Mutating a minibinder against RidA from Kribbella

The target is the enamine deaminase RidA (YjgF/YER057c/UK114 family) from Kribbella: MTIERSNPEGLHATPGYHHVTRVQADTLVYLAGQCPLQPSGELAPGGLEGQTAQVITNILTALESAGATPDQVVRTVIYVASSDRSDLSAVWDQVNASPIAAAFTTASTLLGVAQLGFPGQLVEIDVTAAL

The starting binder is: SFEEELRRRLAALRRRFPGFRVRVRFEDGGTLKLSIAPADAPDDDDDDDDDDGRRRRFSNYISAKTPELYKRYVRLSLDAVAPYLERLQQ

Predicted starting complex, target first:
Amino acid sequence: MTIERSNPEGLHATPGYHHVTRVQADTLVYLAGQCPLQPSGELAPGGLEGQTAQVITNILTALESAGATPDQVVRTVIYVASSDRSDLSAVWDQVNASPIAAAFTTASTLLGVAQLGFPGQLVEIDVTAAL
Amino acid sequence: SFEEELRRRLAALRRRFPGFRVRVRFEDGGTLKLSIAPADAPDDDDDDDDDDGRRRRFSNYISAKTPELYKRYVRLSLDAVAPYLERLQQ
Repeated sequence: MTIERSNPEGLHATPGYHHVTRVQADTLVYLAGQCPLQPSGELAPGGLEGQTAQVITNILTALESAGATPDQVVRTVIYVASSDRSDLSAVWDQVNASPIAAAFTTASTLLGVAQLGFPGQLVEIDVTAAL
Repeated sequence: SFEEELRRRLAALRRRFPGFRVRVRFEDGGTLKLSIAPADAPDDDDDDDDDDGRRRRFSNYISAKTPELYKRYVRLSLDAVAPYLERLQQ
């Protein structure tokens, strides 16, 4: 298995992710979009910051169950239900200082969206890993 | 011990990055709150919910089902702090 992360000449500098992730692997692991729900099904308290913390925990749980580690993540998409760019930056900062920070060195997308699927949901993160 | 390791690692981060405040607080329910802010930002015990596009402050809340996972997640978070702060310093 090889995972190669690169920033080619001619593309802008990035805040931690790589423009290109090239993968040769036997297995792809797709997580469902991870939502800020506790194991009980209840939305995590604490607004965007608390919800992001719960999503980070849920990603760790899902990756461990699949036998993957954050440094084997090859793709992320972050969705934030907000029209305020500072909320997007806050989530980016939080994940990059978290136990899953290695996952965000890969090809990554960060988006503000109008709404997410669960009532009160402010954040969701898609993760794909390779084994 | 893990507590001694945590103290040593926080001290090292603070020495290396004096322009930032790195705080740890043990909260109810076995949760650790790790907070990062610029050292010259207003001191604030509450989470900063204000728009701080120029200040870059936030907190992570770390918990896990077992003590072993909890320690592992705290270590992973601490490992991430130095590269992150290096990028902020340019």

Every structure and binding effect described here is computed, and none is measured.

The first round introduces S59T+K65E+L88K, and the variant is predicted to outperform the starting design. At position 88 of the binder's second helix, leucine has no lasting contact with the target, whereas lysine forms a salt bridge with the target's Asp93. Thr59, in the binder's third strand, keeps serine's backbone hydrogen bonds to target residues Glu49 and Gln94, and the neighbouring Asn60 now rests against the target's Ser98. Loop position 65 stays out of contact. The new charge pair is a plausible source of the gain, though it is not tested alone. This variant becomes the working design.

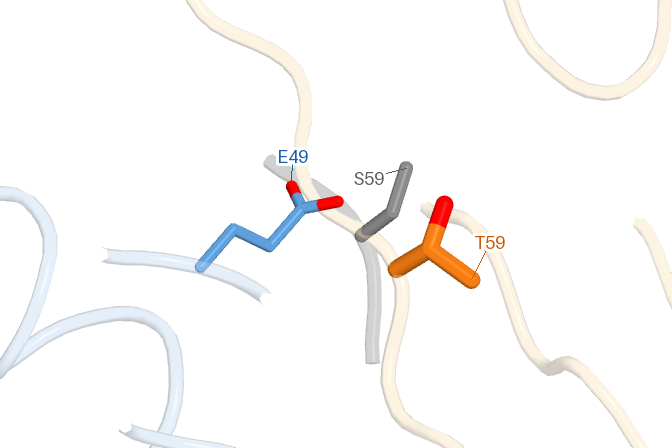
S59T near the target's Glu49, with the old side chain in gray, the new one in orange and the target in blue. Dashes in these pictures mark polar contacts in a single prediction; only those that persist from model to model count as bonds in the text.

With L76Q, the predicted verdict for binding is impairment. In the binder's second helix, both leucine and glutamine lie against the target's Pro99. The contact survives, but a polar amide is probably a poorer partner for proline's hydrocarbon ring. Leu76 stays.

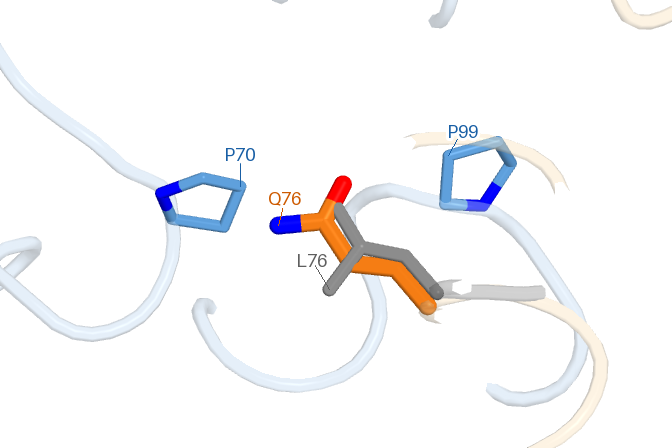
L76Q beside the target's Pro70 and Pro99.

Y61H+L69E is expected to make the binder stick much less tightly, and no reliable bound arrangement emerges. In the working design, Tyr61 of the third strand leans on the target's Ala53, and Leu69 of the second helix grazes the target's Glu64. Histidine offers less packing surface, and glutamate would bring negative charge close to Glu64. Either could be responsible, and both are dropped.

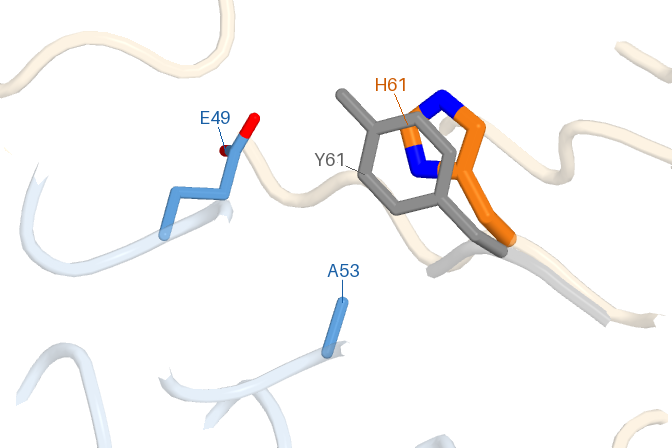
Y61H laid onto the earlier design's pose, near the target's Glu49 and Ala53.

As for F58I+S77G, the binder ends up binding better in the model. Isoleucine in the third strand covers the same target residues as phenylalanine: Asp93, Gln94 and Ala97. In the second helix, Ser77 hydrogen-bonds to the backbone of Ala97 and lies against Ser98 and Pro99, while glycine only brushes these target residues. The binder's Tyr84 gains contact with Asn96, but its Thr59 loses the bond to Glu49 and its Tyr73 leaves Pro99. These contacts do not readily explain the gain, although smaller side chains may let the surfaces settle together. Both mutations join the working design.

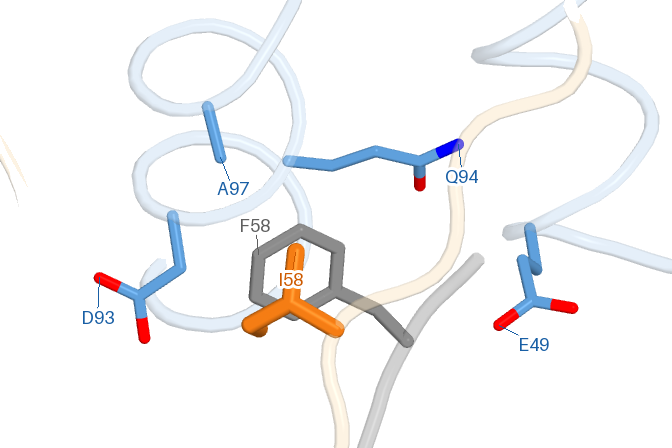
F58I with the target's Glu49, Asp93, Gln94 and Ala97.

If Y61I+Y73W+R87F goes ahead, the working design is predicted to remain the better binder. Ile61 still touches the target's Ala53, Trp73 adds the target's Thr61 to tyrosine's contact with Leu60, and the binder's Thr59 regains its bond to Glu49. At position 87, however, arginine's contact with the target's Gly16 and hydrogen bond to Asn96 give way to phenylalanine resting on Pro15. The lost polar bond may outweigh the additions, but the effects cannot be separated. The set is discarded.

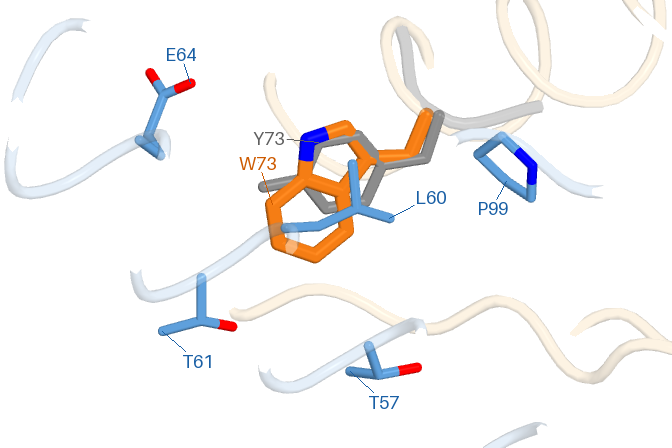
Y73W among the target's Thr57, Leu60, Thr61, Glu64 and Pro99.

For I58E+A80M, the computed verdict is severe impairment, with no dependable placement on the target. Glutamate would put a negative charge where the binder's Ile58 lies against the target's Asp93. Methionine would need extra room where Ala80, in the binder's second helix, meets the target's Ala97. Repulsion and crowding are both plausible, and neither mutation is kept.

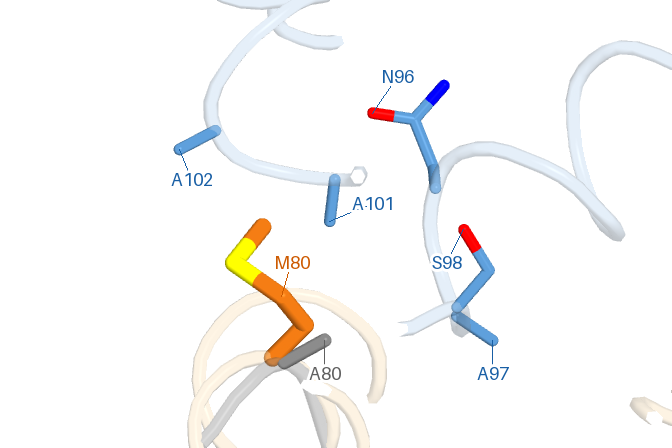
A80M laid onto the earlier design's pose, with the target's Asn96, Ala97, Ser98, Ala101 and Ala102.

Put simply, L76V makes predicted binding far weaker. The binder's Leu76 reaches the target's Pro99, but with valine the complex has no trustworthy model. Valine is shorter and branches next to the backbone, which suits a helix less well. Nonpolar character alone is evidently not enough here, and leucine is retained.

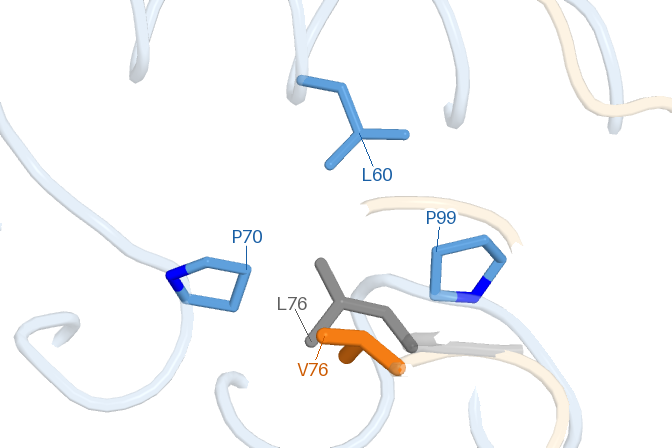
L76V near the target's Leu60, Pro70 and Pro99.

With R56Y+L76V, the binder again ends up binding far worse in the prediction, and its position is uncertain. The binder's loop residue Arg56 rests on the target's Ala90 in the working design. Since L76V alone is enough for such a loss, the round shows only that tyrosine does not rescue it. The pair is set aside.

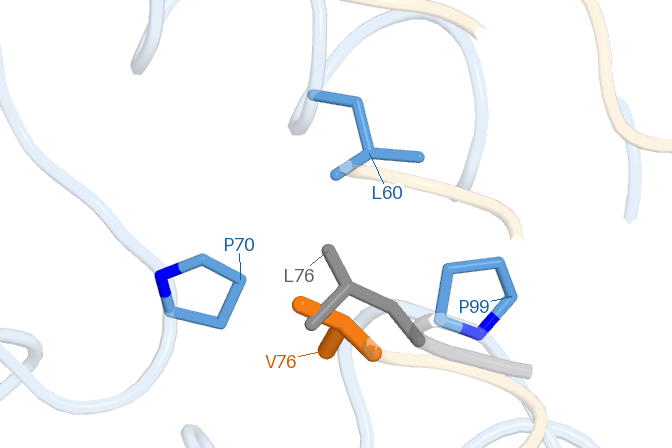
L76V, made here alongside R56Y, with the target's Leu60, Pro70 and Pro99.

If L76I+A80Y+Y84F goes ahead, the working design is expected to be the better binder by a wide margin. No convincing complex forms in the model. All three sites belong to the binder's second helix. Isoleucine brings valine's branching to the site facing the target's Pro99, tyrosine puts a large ring where alanine meets Ala97, and phenylalanine removes the hydroxyl from a residue covering Asp93, Asn96 and Ala97. The first two echo earlier losses, but none is isolated, and none is kept.

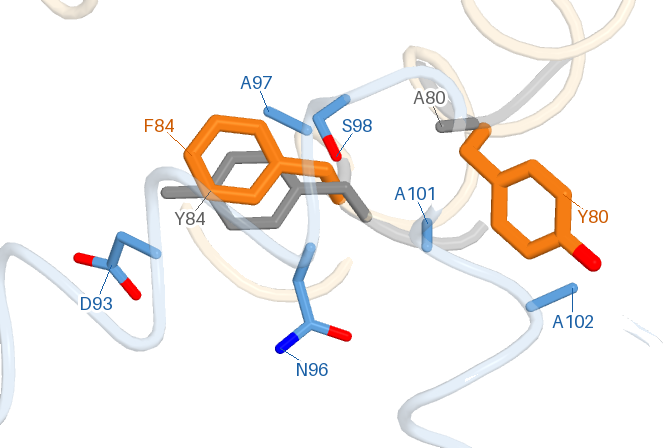
Y84F and A80Y with the target's Asp93, Asn96, Ala97, Ser98, Ala101 and Ala102.

If D44E is introduced, the predicted verdict is essentially no change. Neither side chain holds a contact with the target from this acidic binder loop, and the charge is conserved. Asp44 remains.

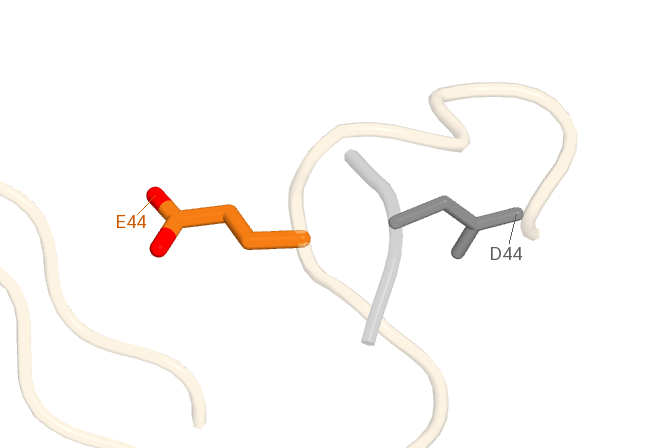
D44E, with no target residue close enough to draw.

L76W is predicted to make the binder stick more tightly. Leucine lies against the target's Pro99 only, whereas tryptophan also spreads over Leu60, Thr69 and Pro70. Its broad, flat indole is well suited to proline rings and neighbouring hydrocarbon. Together with the glutamine and valine results, this suggests that the site rewards both reach and nonpolar area. The mutation is made alone, so the credit is its own, and Trp76 enters the working design.

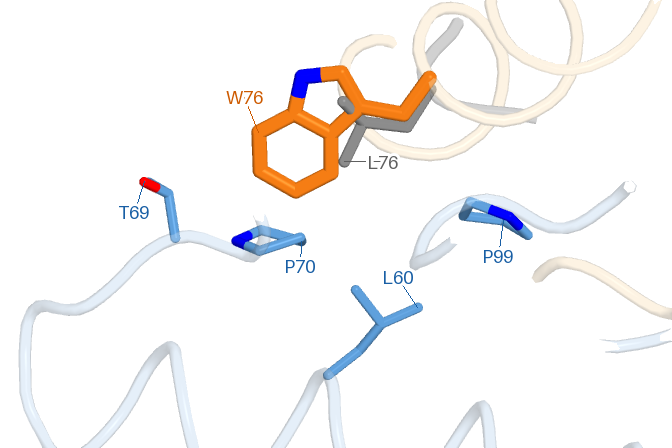
L76W against the target's Leu60, Thr69, Pro70 and Pro99.

As for D50T, modelled binding ends up about as before. This binder loop position has no persistent target contact with either residue. The binder's Arg87 picks up a contact with the target's Pro15 without evident benefit, and the mutation is not adopted.

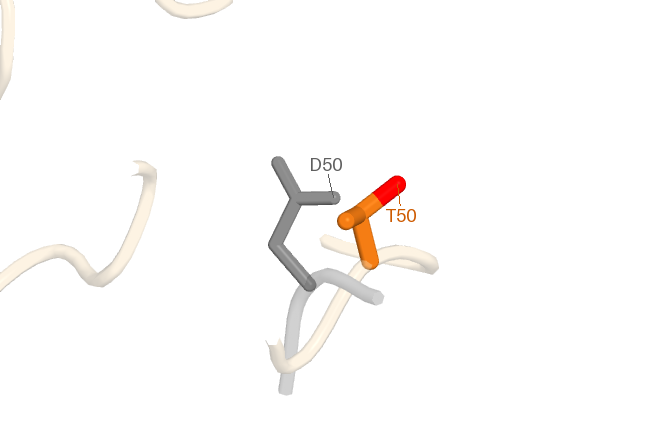
D50T, with no target residue nearby to show.

Against R57F+N60T+Y61E, the working design is predicted to stay the better binder. The binder's Asn60 hydrogen-bonds to the target's Gln94, including its backbone, and to the backbone of Ala97. Threonine keeps the Ala97 bond and the contact with Ser98, but lets go of Gln94, as do the binder's Ile58 and Thr59. Positions 57 and 61 lose their light contacts, with the target's Glu49 and with its Ala53 and Thr57 respectively. New contacts from the binder's Tyr73 to Pro99 and Arg87 to Pro15 do not compensate. The strand's release of Gln94 is a likely cause, though no single mutation can be blamed, and all are dropped.

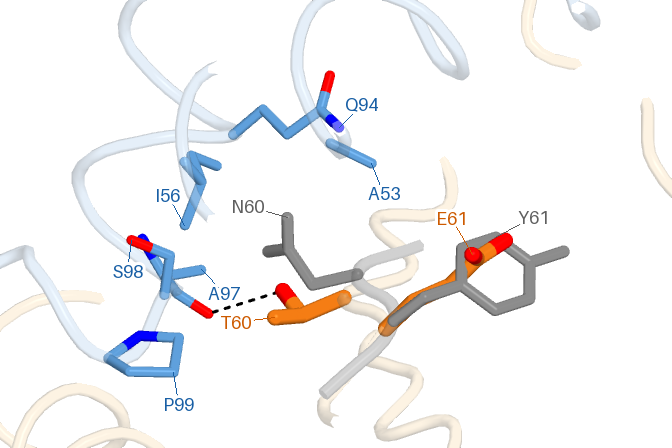
N60T and Y61E with the target's Ala53, Ile56, Gln94, Ala97, Ser98 and Pro99.

For D49A+D52E+A64G, the computed verdict is no appreciable change. All three are binder loop positions without sustained target contact before or after, which probably explains why removing a charge or adding flexibility matters so little. The working design stands.

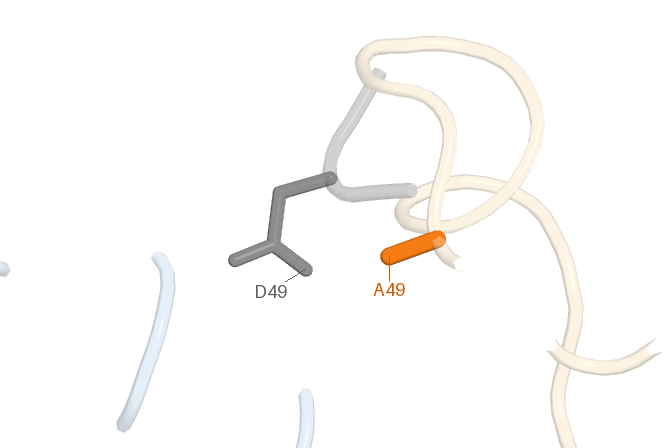
D49A, with the old binder laid onto the new pose and no target residue near enough to draw.

Put simply, L69K+W76M+K88R makes the binder stick far less tightly in the model. Lys69 adds a salt bridge to leucine's contact with the target's Glu64, and the binder's Thr59 and Tyr61 gain contacts with Glu49 and Ala53 respectively. Yet Met76 touches only the target's Pro70 and Pro99, giving up Leu60 and Thr69, and Arg88 does not maintain lysine's salt bridge with Asp93. Undoing features from two earlier gains probably costs more than the additions supply. None is carried forward.

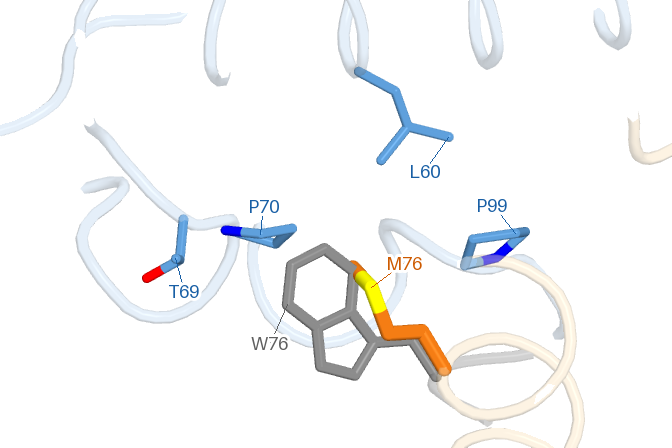
W76M beside the target's Leu60, Thr69, Pro70 and Pro99.

With R14Q, the binder is expected to bind about as well as before. The site lies in its first helix, where neither residue engages the target. Arg14 is retained.

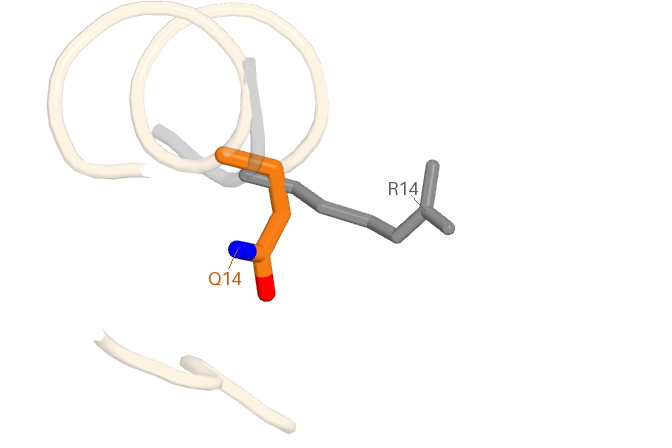
R14Q, with no target residue within drawing range.

If E3R goes ahead, the working design is predicted to be roughly matched. This first-helix position also makes no regular target contact, and even reversing its charge has little effect. Glu3 stays.

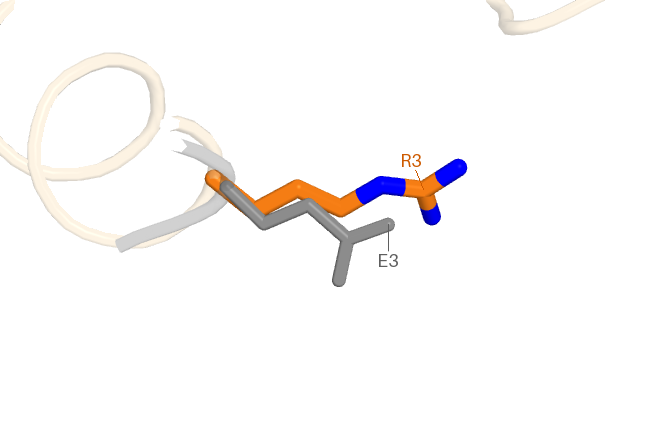
E3R, with no target residue close enough to appear.

When D44E is introduced again, now alongside Trp76, the predicted verdict is still no real change. The loop residue remains out of contact, although the binder's Arg87 touches the target's Pro15. The working design is unaltered.

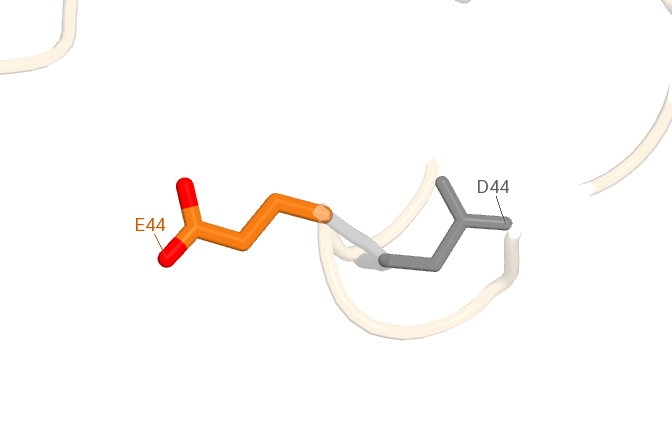
D44E, again without a target residue near enough to show.

D47E+I62T+A80L is predicted to make the binder stick much less tightly, leaving no credible bound arrangement. Glutamate preserves the like charge that the binder's loop residue Asp47 holds near the target's Glu49. Threonine makes the third strand more polar where Ile62 lies against the target's Pro99, and leucine adds bulk opposite Ala97. Methionine, tyrosine and leucine at binder position 80 all accompany large losses, which suggests a tight space, although each comes with other mutations. The set is discarded.

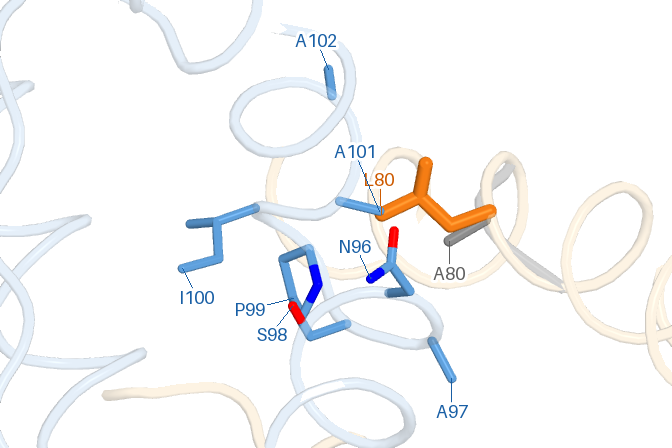
A80L laid onto the earlier design's pose, with target residues Asn96 through Ala102.

The best design overall carries F58I+S59T+K65E+L76W+S77G+L88K and is predicted to bind far better than the start, with a confidently modelled interface. Its sequence is: SFEEELRRRLAALRRRFPGFRVRVRFEDGGTLKLSIAPADAPDDDDDDDDDDGRRRRITNYISAETPELYKRYVRWGLDAVAPYLERKQQ

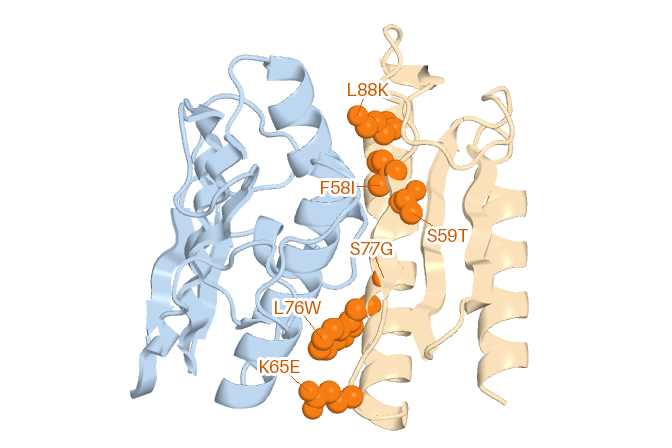
The final complex, with the target in pale blue, the binder in pale orange and side chains that differ from the start as orange spheres.

On this target, the predictions most clearly favor a broad aromatic side chain at binder position 76, covering the target's Leu60, Thr69, Pro70 and Pro99, with the binder's Ile62 and Tyr73 adding nonpolar contact beside it. They favor a strand that holds the target's Gln94 through the packing of Ile58, the backbone of Thr59 and the hydrogen bonds of Asn60. Along the binder's second helix, the preferred design keeps small residues at 77 and 80 and lays Tyr84 over the target's Asp93, Asn96 and Ala97. Its Arg72 and Lys88 pair with the target's Glu64 and Asp93, and its Leu69 rests on Glu64.

The predictions disfavor short or polar replacements at binder position 76. With less certainty, since the mutations come in groups, they also disfavor bulk at 80, replacement of Tyr61, and acidic residues at 58 or 69 facing the target's own acids. Mutations at noncontacting sites in the acidic loop and first helix leave predicted binding much the same.